Engineer: What is the target?

Analyst: MraZ, a transcriptional regulator from an Actinomycetes bacterium; this sequence may be just one domain.

Engineer: The target sequence is MVFTGTYERSLDGKGRLVLPPKHRAKLPMGGYLTPHAGCLALFPTDVFEEMLSHMREQVRAGELERAALVGASTSAEEVELDAQGRIVLPPRLRSFAALENEVVVTGVYDHVEIWSAASWQLASDSFTDSAVTVFANGRGV

The starting minibinder is SFLDQLKGLSKDEKIEALLAHFVKVFGRAYRSNVERDGPLSPEQARGIFESLWYVYSEVLEKIEAEQ

Modelled complex:
């Protein structure tokens, strides 16, 4: 399952976000919303549970500190789609990512990221330049 | 875009413009969250700052690396 595409959206007065149809189709049961560097990440339930399971094995093997697993578990919030295909972004996470009314929702392989429009504008020039280089080198358009 | 507005400025001018823009965007994001959800805890305010600074510090590093 691969998430791609970048979409502009607005949060409503209750902090709800209508997921783009292509992303929503791959998140039928919603998922887990987590802090991420500069943004929020939304993982499908099975992807997030596998991530935690893998971290647990790393802790058992001494390859990861238990504090990291606890932090990942306690910082994440489960979100569900409502009948209109919206998720409620919890206030704590909206403030964490400095979200305003205008947001950008973008697919990043195995998850979706939610960015403030302001942060995305600064970050995206680098992403676009890198993608053009990759595609020009025979990987895409 | 804001990055387009930096073209033609000296390194010092770019840094000053970037940091001023950071202060403006931080204040706007803070007010937007207060307007929607009421007063923010210190932890929420810190989150806004850290998330924005993560993005701005990446741009700052690129400017500082310019010849």
């Amino acid at each position: 399952m691969v998430f791609t595409g970048t979409y502009e959206r607005s949060l409503d007065g209750k902090g709800r976000l209508v997921l783009p149809p292509k992303h929503r189709a791959k998140l039928p049961m919603g998922g887990y919303l987590t802090p991420h560097a500069g943004c929020l990440a939304l993982f499908p339930t099975d992807v997030f549970e596998e991530m935690l399971s893998h971290m647990r094995e790393q802790v058992r093997a001494g390859e990861l500190e238990r504090a990291a697993l606890v932090g990942a578990s306690t910082s994440a919030e489960e979100v569900e789609l409502d009948a209109q295909g919206r998720i409620v972004l919890p206030p704590r996470l909206r403030s964490f990512a400095a979200l305003e009314n205008e947001v950008v929702v973008t697919g990043v392989y195995d998850h979706v990221e939610i960015w403030s429009a302001a942060s995305w504008q600064l970050a995206s020039d680098s992403f676009t330049d890198s993608a053009v280089t990759v595609f020009a080198n025979g990987r895409g358009v | 875009s804001f990055l387009d507005q930096l073209k033609g400025l000296s390194k010092d001018e770019k840094i000053e413009a970037l940091l001023a823009h950071f202060v403006k965007v931080f204040g706007r994001a803070y007010r937007s969250n207060v307007e929607r959800d009421g007063p923010l805890s210190p932890e929420q305010a810190r989150g806004i700052f850290e998330s924005l600074w993560y993005v701005y510090s990446e741009v700052l590093e690129k400017i500082e690396a310019e010849q």

Where do they meet?

Analyst: Mainly along the target's helix and loop from P91 to N101, and its helix around L122. These structures and all binding outcomes are predicted; none is measured.

Engineer: In the first step, would the binder changes A20K and S51T help or hurt?

Analyst: They are predicted to help. In the binder's third helix, T51 keeps serine's hydrogen bond to the target's F96 backbone and its contact with A97, and now also rests against G38 and F96. Its extra methyl may improve the fit. Position 20 has no consistent target contact either way, though neither change is tested alone. Both enter the parent sequence, which each step builds on and is judged against.

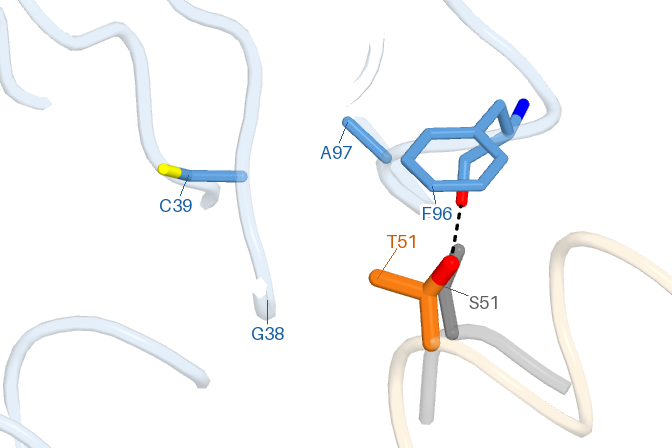
S51T beside target G38, C39, F96 and A97, with the old side chain gray, the new one orange and the target blue. Each close-up shows one of several predicted models, with close polar atoms joined by dashes; the text goes by what most predictions agree on, which may be fewer bonds.

Engineer: Does a variant with D37G and I48R gain or lose affinity?

Analyst: It loses a great deal of predicted affinity, and the binder cannot be placed reliably. Glycine removes D37's salt bridge to the target's R94, while arginine puts a charge where I48 lies against the target's S95 and A98. Either could be responsible, so both are dropped.

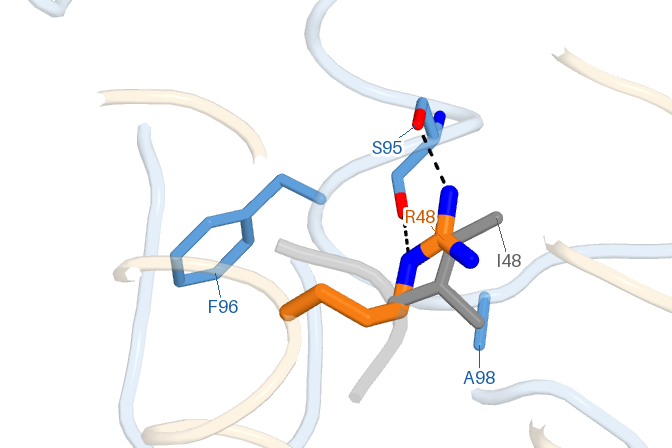
I48R with target S95, F96 and A98.

Engineer: Do L3A, S32Y, R36L and T51H leave the target bound more firmly than the parent sequence does?

Analyst: No, less firmly in the prediction. H51 adds hydrogen bonds to the target's G38, A97 and S119, and Y32 spreads onto its L11, L99 and N101. But A3 gives up the target's L122, and L36 cannot hydrogen-bond to N101. Those losses may outweigh the additions, and none of the changes stays.

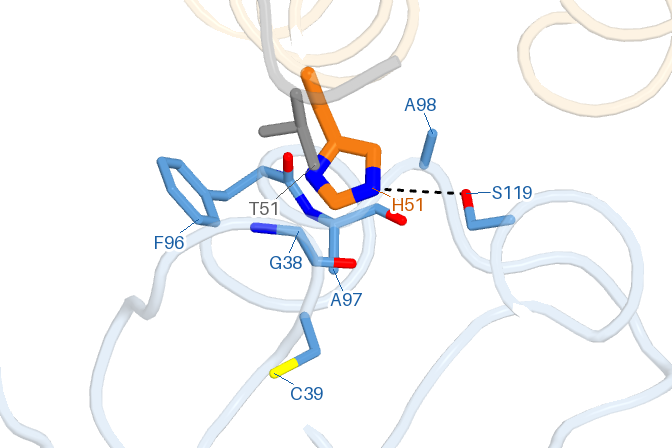
T51H with target G38, F96, A97, A98 and S119.

Engineer: Do R28L and L52R affect binding?

Analyst: They seem to: predicted binding weakens sharply, with no dependable arrangement of the pair. Leucine cannot form R28's salt bridge to the target's E100, and arginine replaces L52's nonpolar contact with the target's A98 with a long, charged group. Both are plausible costs, and the parent sequence stands.

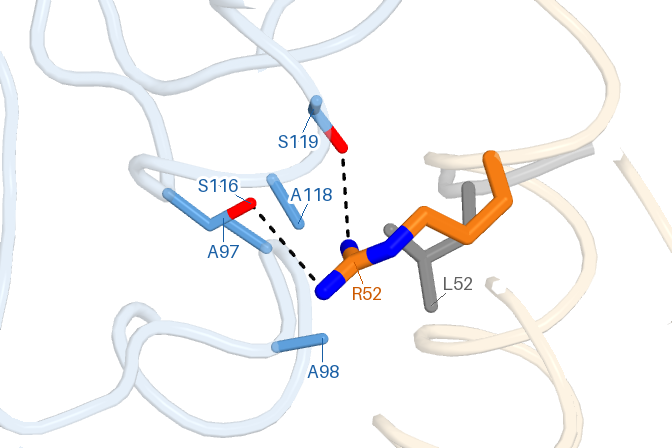
L52R with target A97, A98, A118 and S119.

Engineer: Would Q44I and L52G help or hurt?

Analyst: Hurt badly, by prediction, leaving the binder's position uncertain. Q44 loses its polar tip beside the target's S95. Glycine strips away the side chain that meets the target's A98 and may also loosen the third helix. Neither is kept.

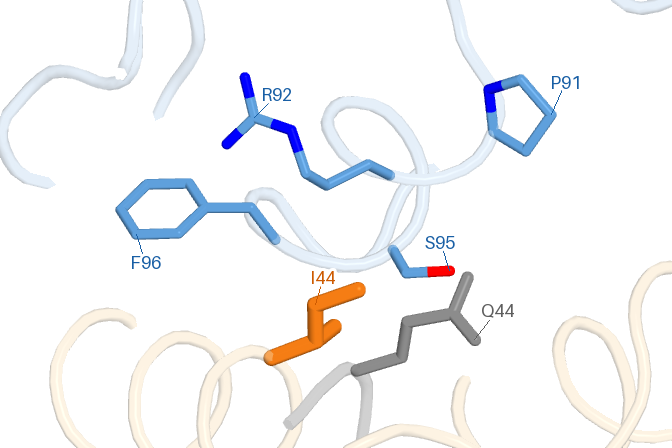
Q44I with target P91, R92, S95 and F96.

Engineer: Is affinity gained or lost with I48M and Y56S?

Analyst: Predicted affinity rises. M48 covers the target's S95 and A98 as isoleucine does, and its flexible, unbranched chain may settle there more easily. S56 only grazes the target's L122, but binder H21 now meets that leucine, and binder S1 hydrogen-bonds to the target's D125. The credit cannot be divided; both join the parent sequence.

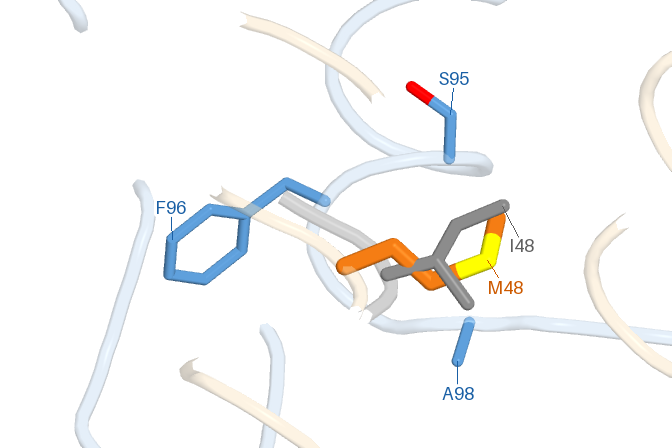
I48M with target S95, F96 and A98.

Engineer: Is the target held more firmly with L52I and V59W?

Analyst: No, far less firmly, and the prediction offers no trustworthy complex. Isoleucine branches closer to the backbone than leucine, which may spoil the fit at the target's A98. Tryptophan could instead crowd the target's L122, where V59 sits. Both are discarded.

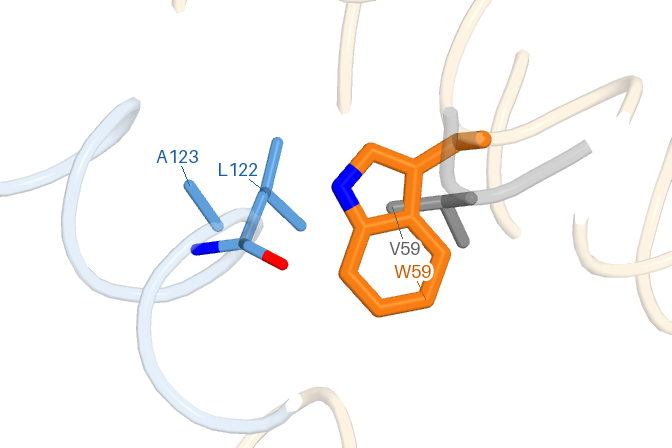
V59W with target L122 and A123.

Engineer: Do A29S and L52D make a difference to binding?

Analyst: Apparently so: modelled binding is much weaker, and how the binder sits is unresolved. Binder A29 and L52 both touch the target's A98, so the changes add a hydroxyl and a charge around one nonpolar methyl. Burying those is probably costly. The parent sequence is unchanged.

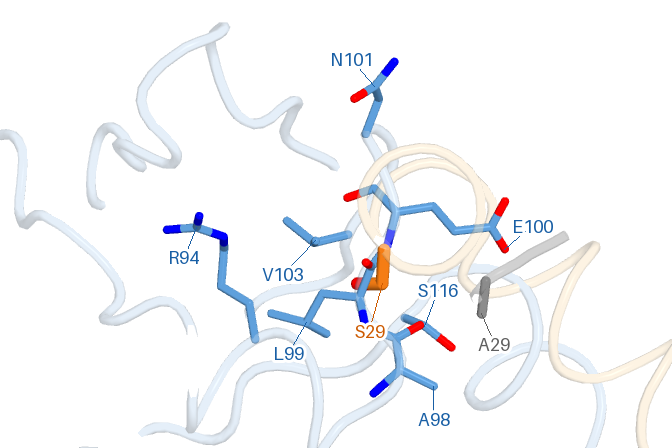
A29S, overlaid on the earlier design's pose, near target A98, L99 and E100.

Engineer: Would H21N, A29T, N33L and Y54Q help or hurt?

Analyst: They are expected to hurt greatly. T29 gains a hydrogen bond to the target's E100, but L33 loses asparagine's bonds to the target's S95 and L99 backbone, which a hydrocarbon cannot make. Without their rings, positions 21 and 54 merely brush the target's L122 and A37, respectively. These losses probably dominate, and nothing carries forward.

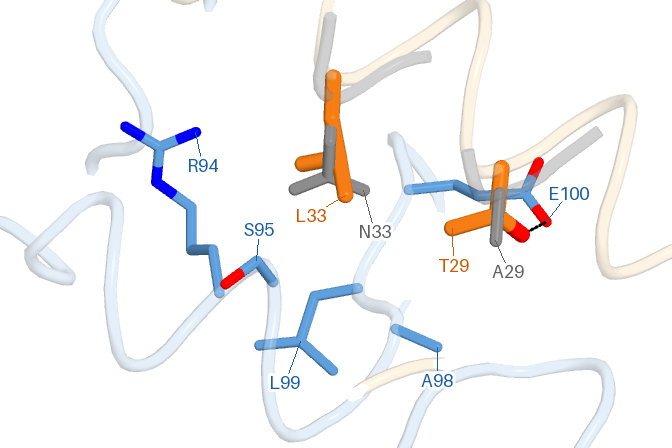
N33L and A29T with target R94, S95, A98, L99 and E100.

Engineer: Does the A29N and M48Y variant gain or lose affinity?

Analyst: It loses heavily in the prediction, with no convincing placement. Both changes put larger side chains beside the target's A98, so crowding is a reasonable guess, though either might suffice. A29 and M48 remain.

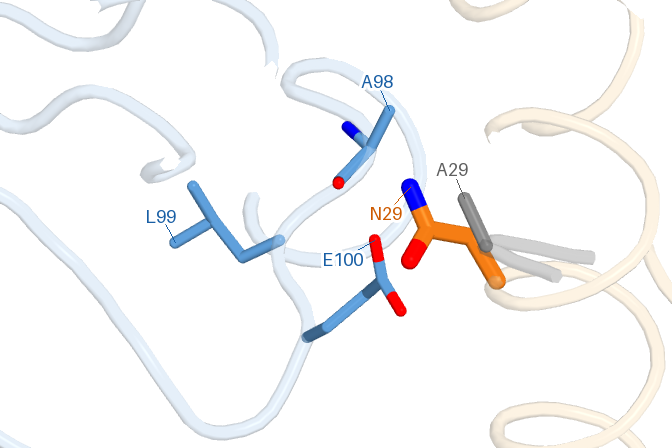
A29N, overlaid on the earlier design's pose, with target A98, L99 and E100.

Engineer: Do Q5M and Q44S give a firmer hold?

Analyst: No, the predicted hold is about as firm. Position 5 skims the target's Q121 with either side chain, and position 44 only lightly touches its S95 before and after. Both seem peripheral in this design. The parent sequence keeps its glutamines.

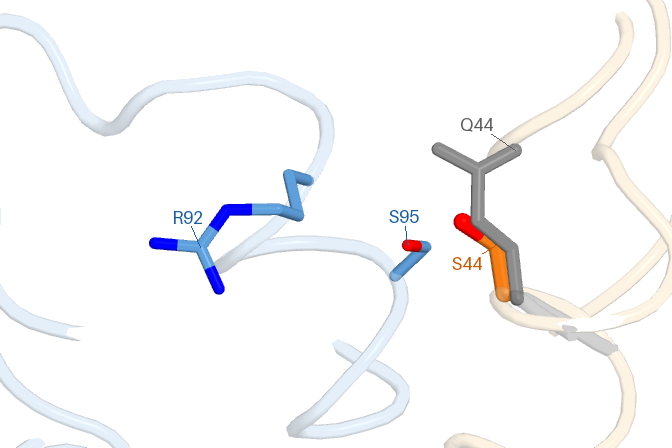
Q44S with target R92 and S95.

Engineer: Does binding respond to N33T and L40S?

Analyst: It seems to, weakening greatly in the model. Threonine is polar but perhaps too short for N33's hydrogen bonds to the target's S95 and L99 backbone, which disappear. In the binder's loop, S40 loses leucine's contact with S95. Binder R36 also lets go of the target's N101, suggesting the disturbance spreads. Both changes are set aside.

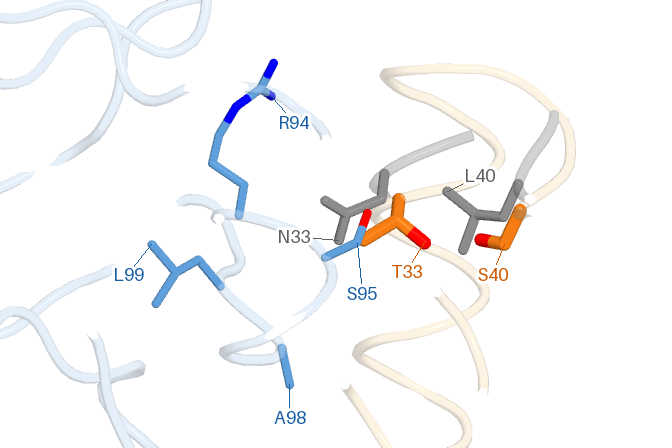
N33T and L40S with target R94, S95, A98 and L99.

Engineer: Would S32D, M48L, S56L and K62H help or hurt?

Analyst: The prediction is that they hurt severely, and it yields no credible binding geometry. Aspartate at 32 could repel the target's neighboring E100. The others alter side chains facing the target's A98, L122 and S126, so the cause stays open. None is adopted.

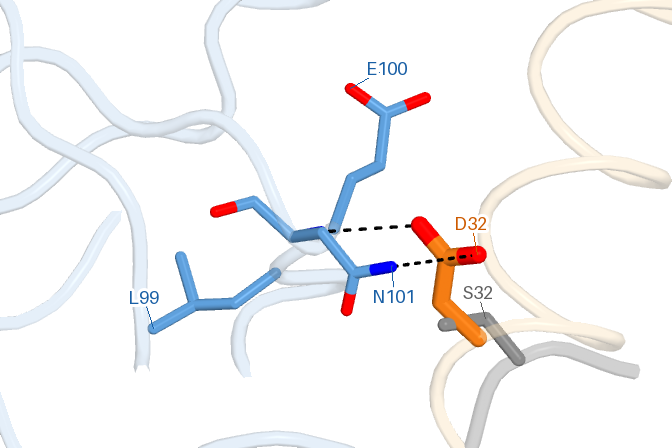
S32D with target L99, E100 and N101.

Engineer: Do F2A and R28E raise or lower affinity?

Analyst: They lower predicted affinity steeply, leaving the binder without a clear position. In the first helix, alanine removes the ring that meets the target's L122. In the second, glutamate turns the salt bridge with the target's E100 into a likely repulsion. F2 and R28 stay.

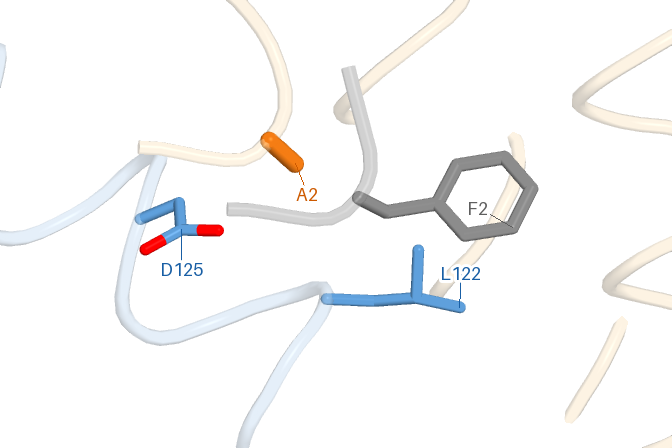
F2A with target L122 and D125.

Engineer: With D4E, R36K, S56H and E58M, is the target bound more firmly?

Analyst: Yes, more firmly, as predicted here. K36 keeps the hydrogen bond to the target's N101 and adds one to its D12 backbone, despite still lying near the positive R94. H56 rests on the target's L122, and M58 reaches its A123 and F127, a nonpolar patch suited to methionine. Binder K62 also forms a salt bridge with the target's D129, while position 4 stays out of the interface. No single change can claim the gain, and all enter the parent sequence.

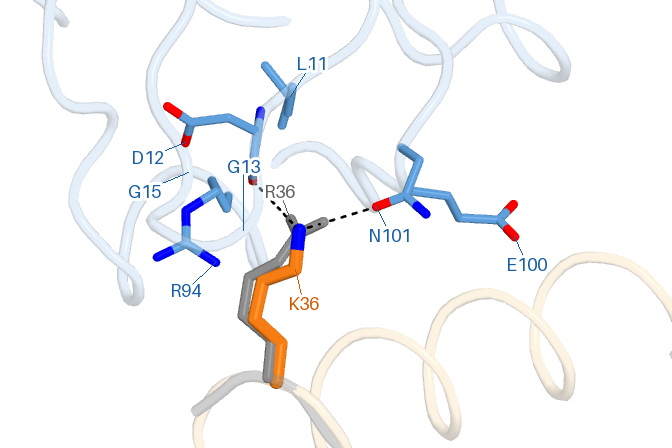
R36K with target D12, G13, R94 and N101.

Engineer: Do K36T and D37W affect binding?

Analyst: They appear to: computed binding is far weaker. T36 loses the hydrogen bonds to the target's D12 and N101. W37 touches the target's L11, G15 and R94, but gives up the salt bridge to R94. Bulk seems a poor substitute for these polar links, and neither change is kept.

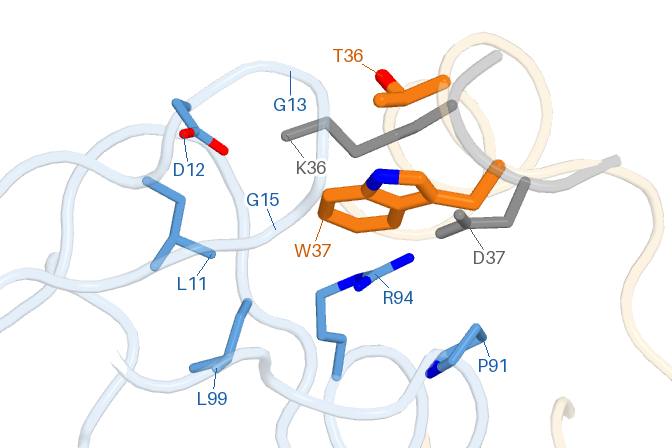
D37W and K36T with target L11, D12, G15, P91 and R94.

Engineer: Which design comes out best overall?

Analyst: The one carrying D4E, A20K, R36K, I48M, S51T, Y56H and E58M. It is predicted to bind far better than the start, with a confidently modelled interface. Its sequence is SFLEQLKGLSKDEKIEALLKHFVKVFGRAYRSNVEKDGPLSPEQARGMFETLWYVHSMVLEKIEAEQ

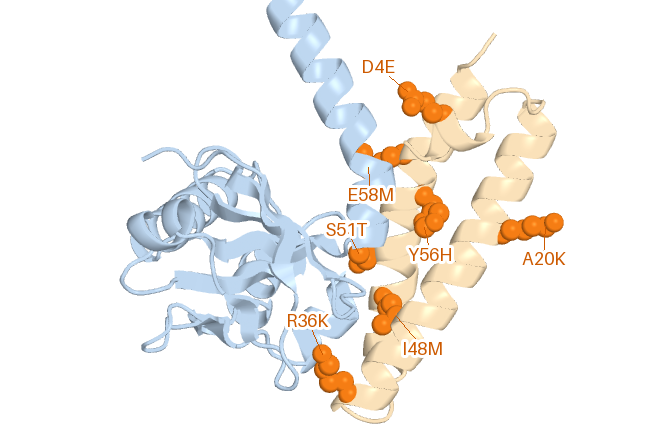
The final complex, with the target pale blue, the binder pale orange and side chains that differ from the start as orange spheres.

Engineer: What does this target want from a binder?

Analyst: The predictions favor a close nonpolar fit flanked by well-placed polar groups, though grouped changes make each preference an inference. Around the target's A98, they favor a small alanine at binder position 29, methionine at 48 and leucine at 52. Every variant replacing L52 fares far worse, albeit always with another change. Binder F2, H21, V55, H56 and V59 cover the target's L122, and M58 extends that coverage to A123 and F127.

For polar links, they favor binder N33 and T51 bonding to the target's backbone, lysine at 36 reaching the target's D12 and N101, and binder R28, D37 and K62 opposite the target's E100, R94 and D129, respectively. They disfavor charge or bulky rings beside A98, acidic residues facing E100, and trading those hydrogen bonds or salt bridges for extra surface contact.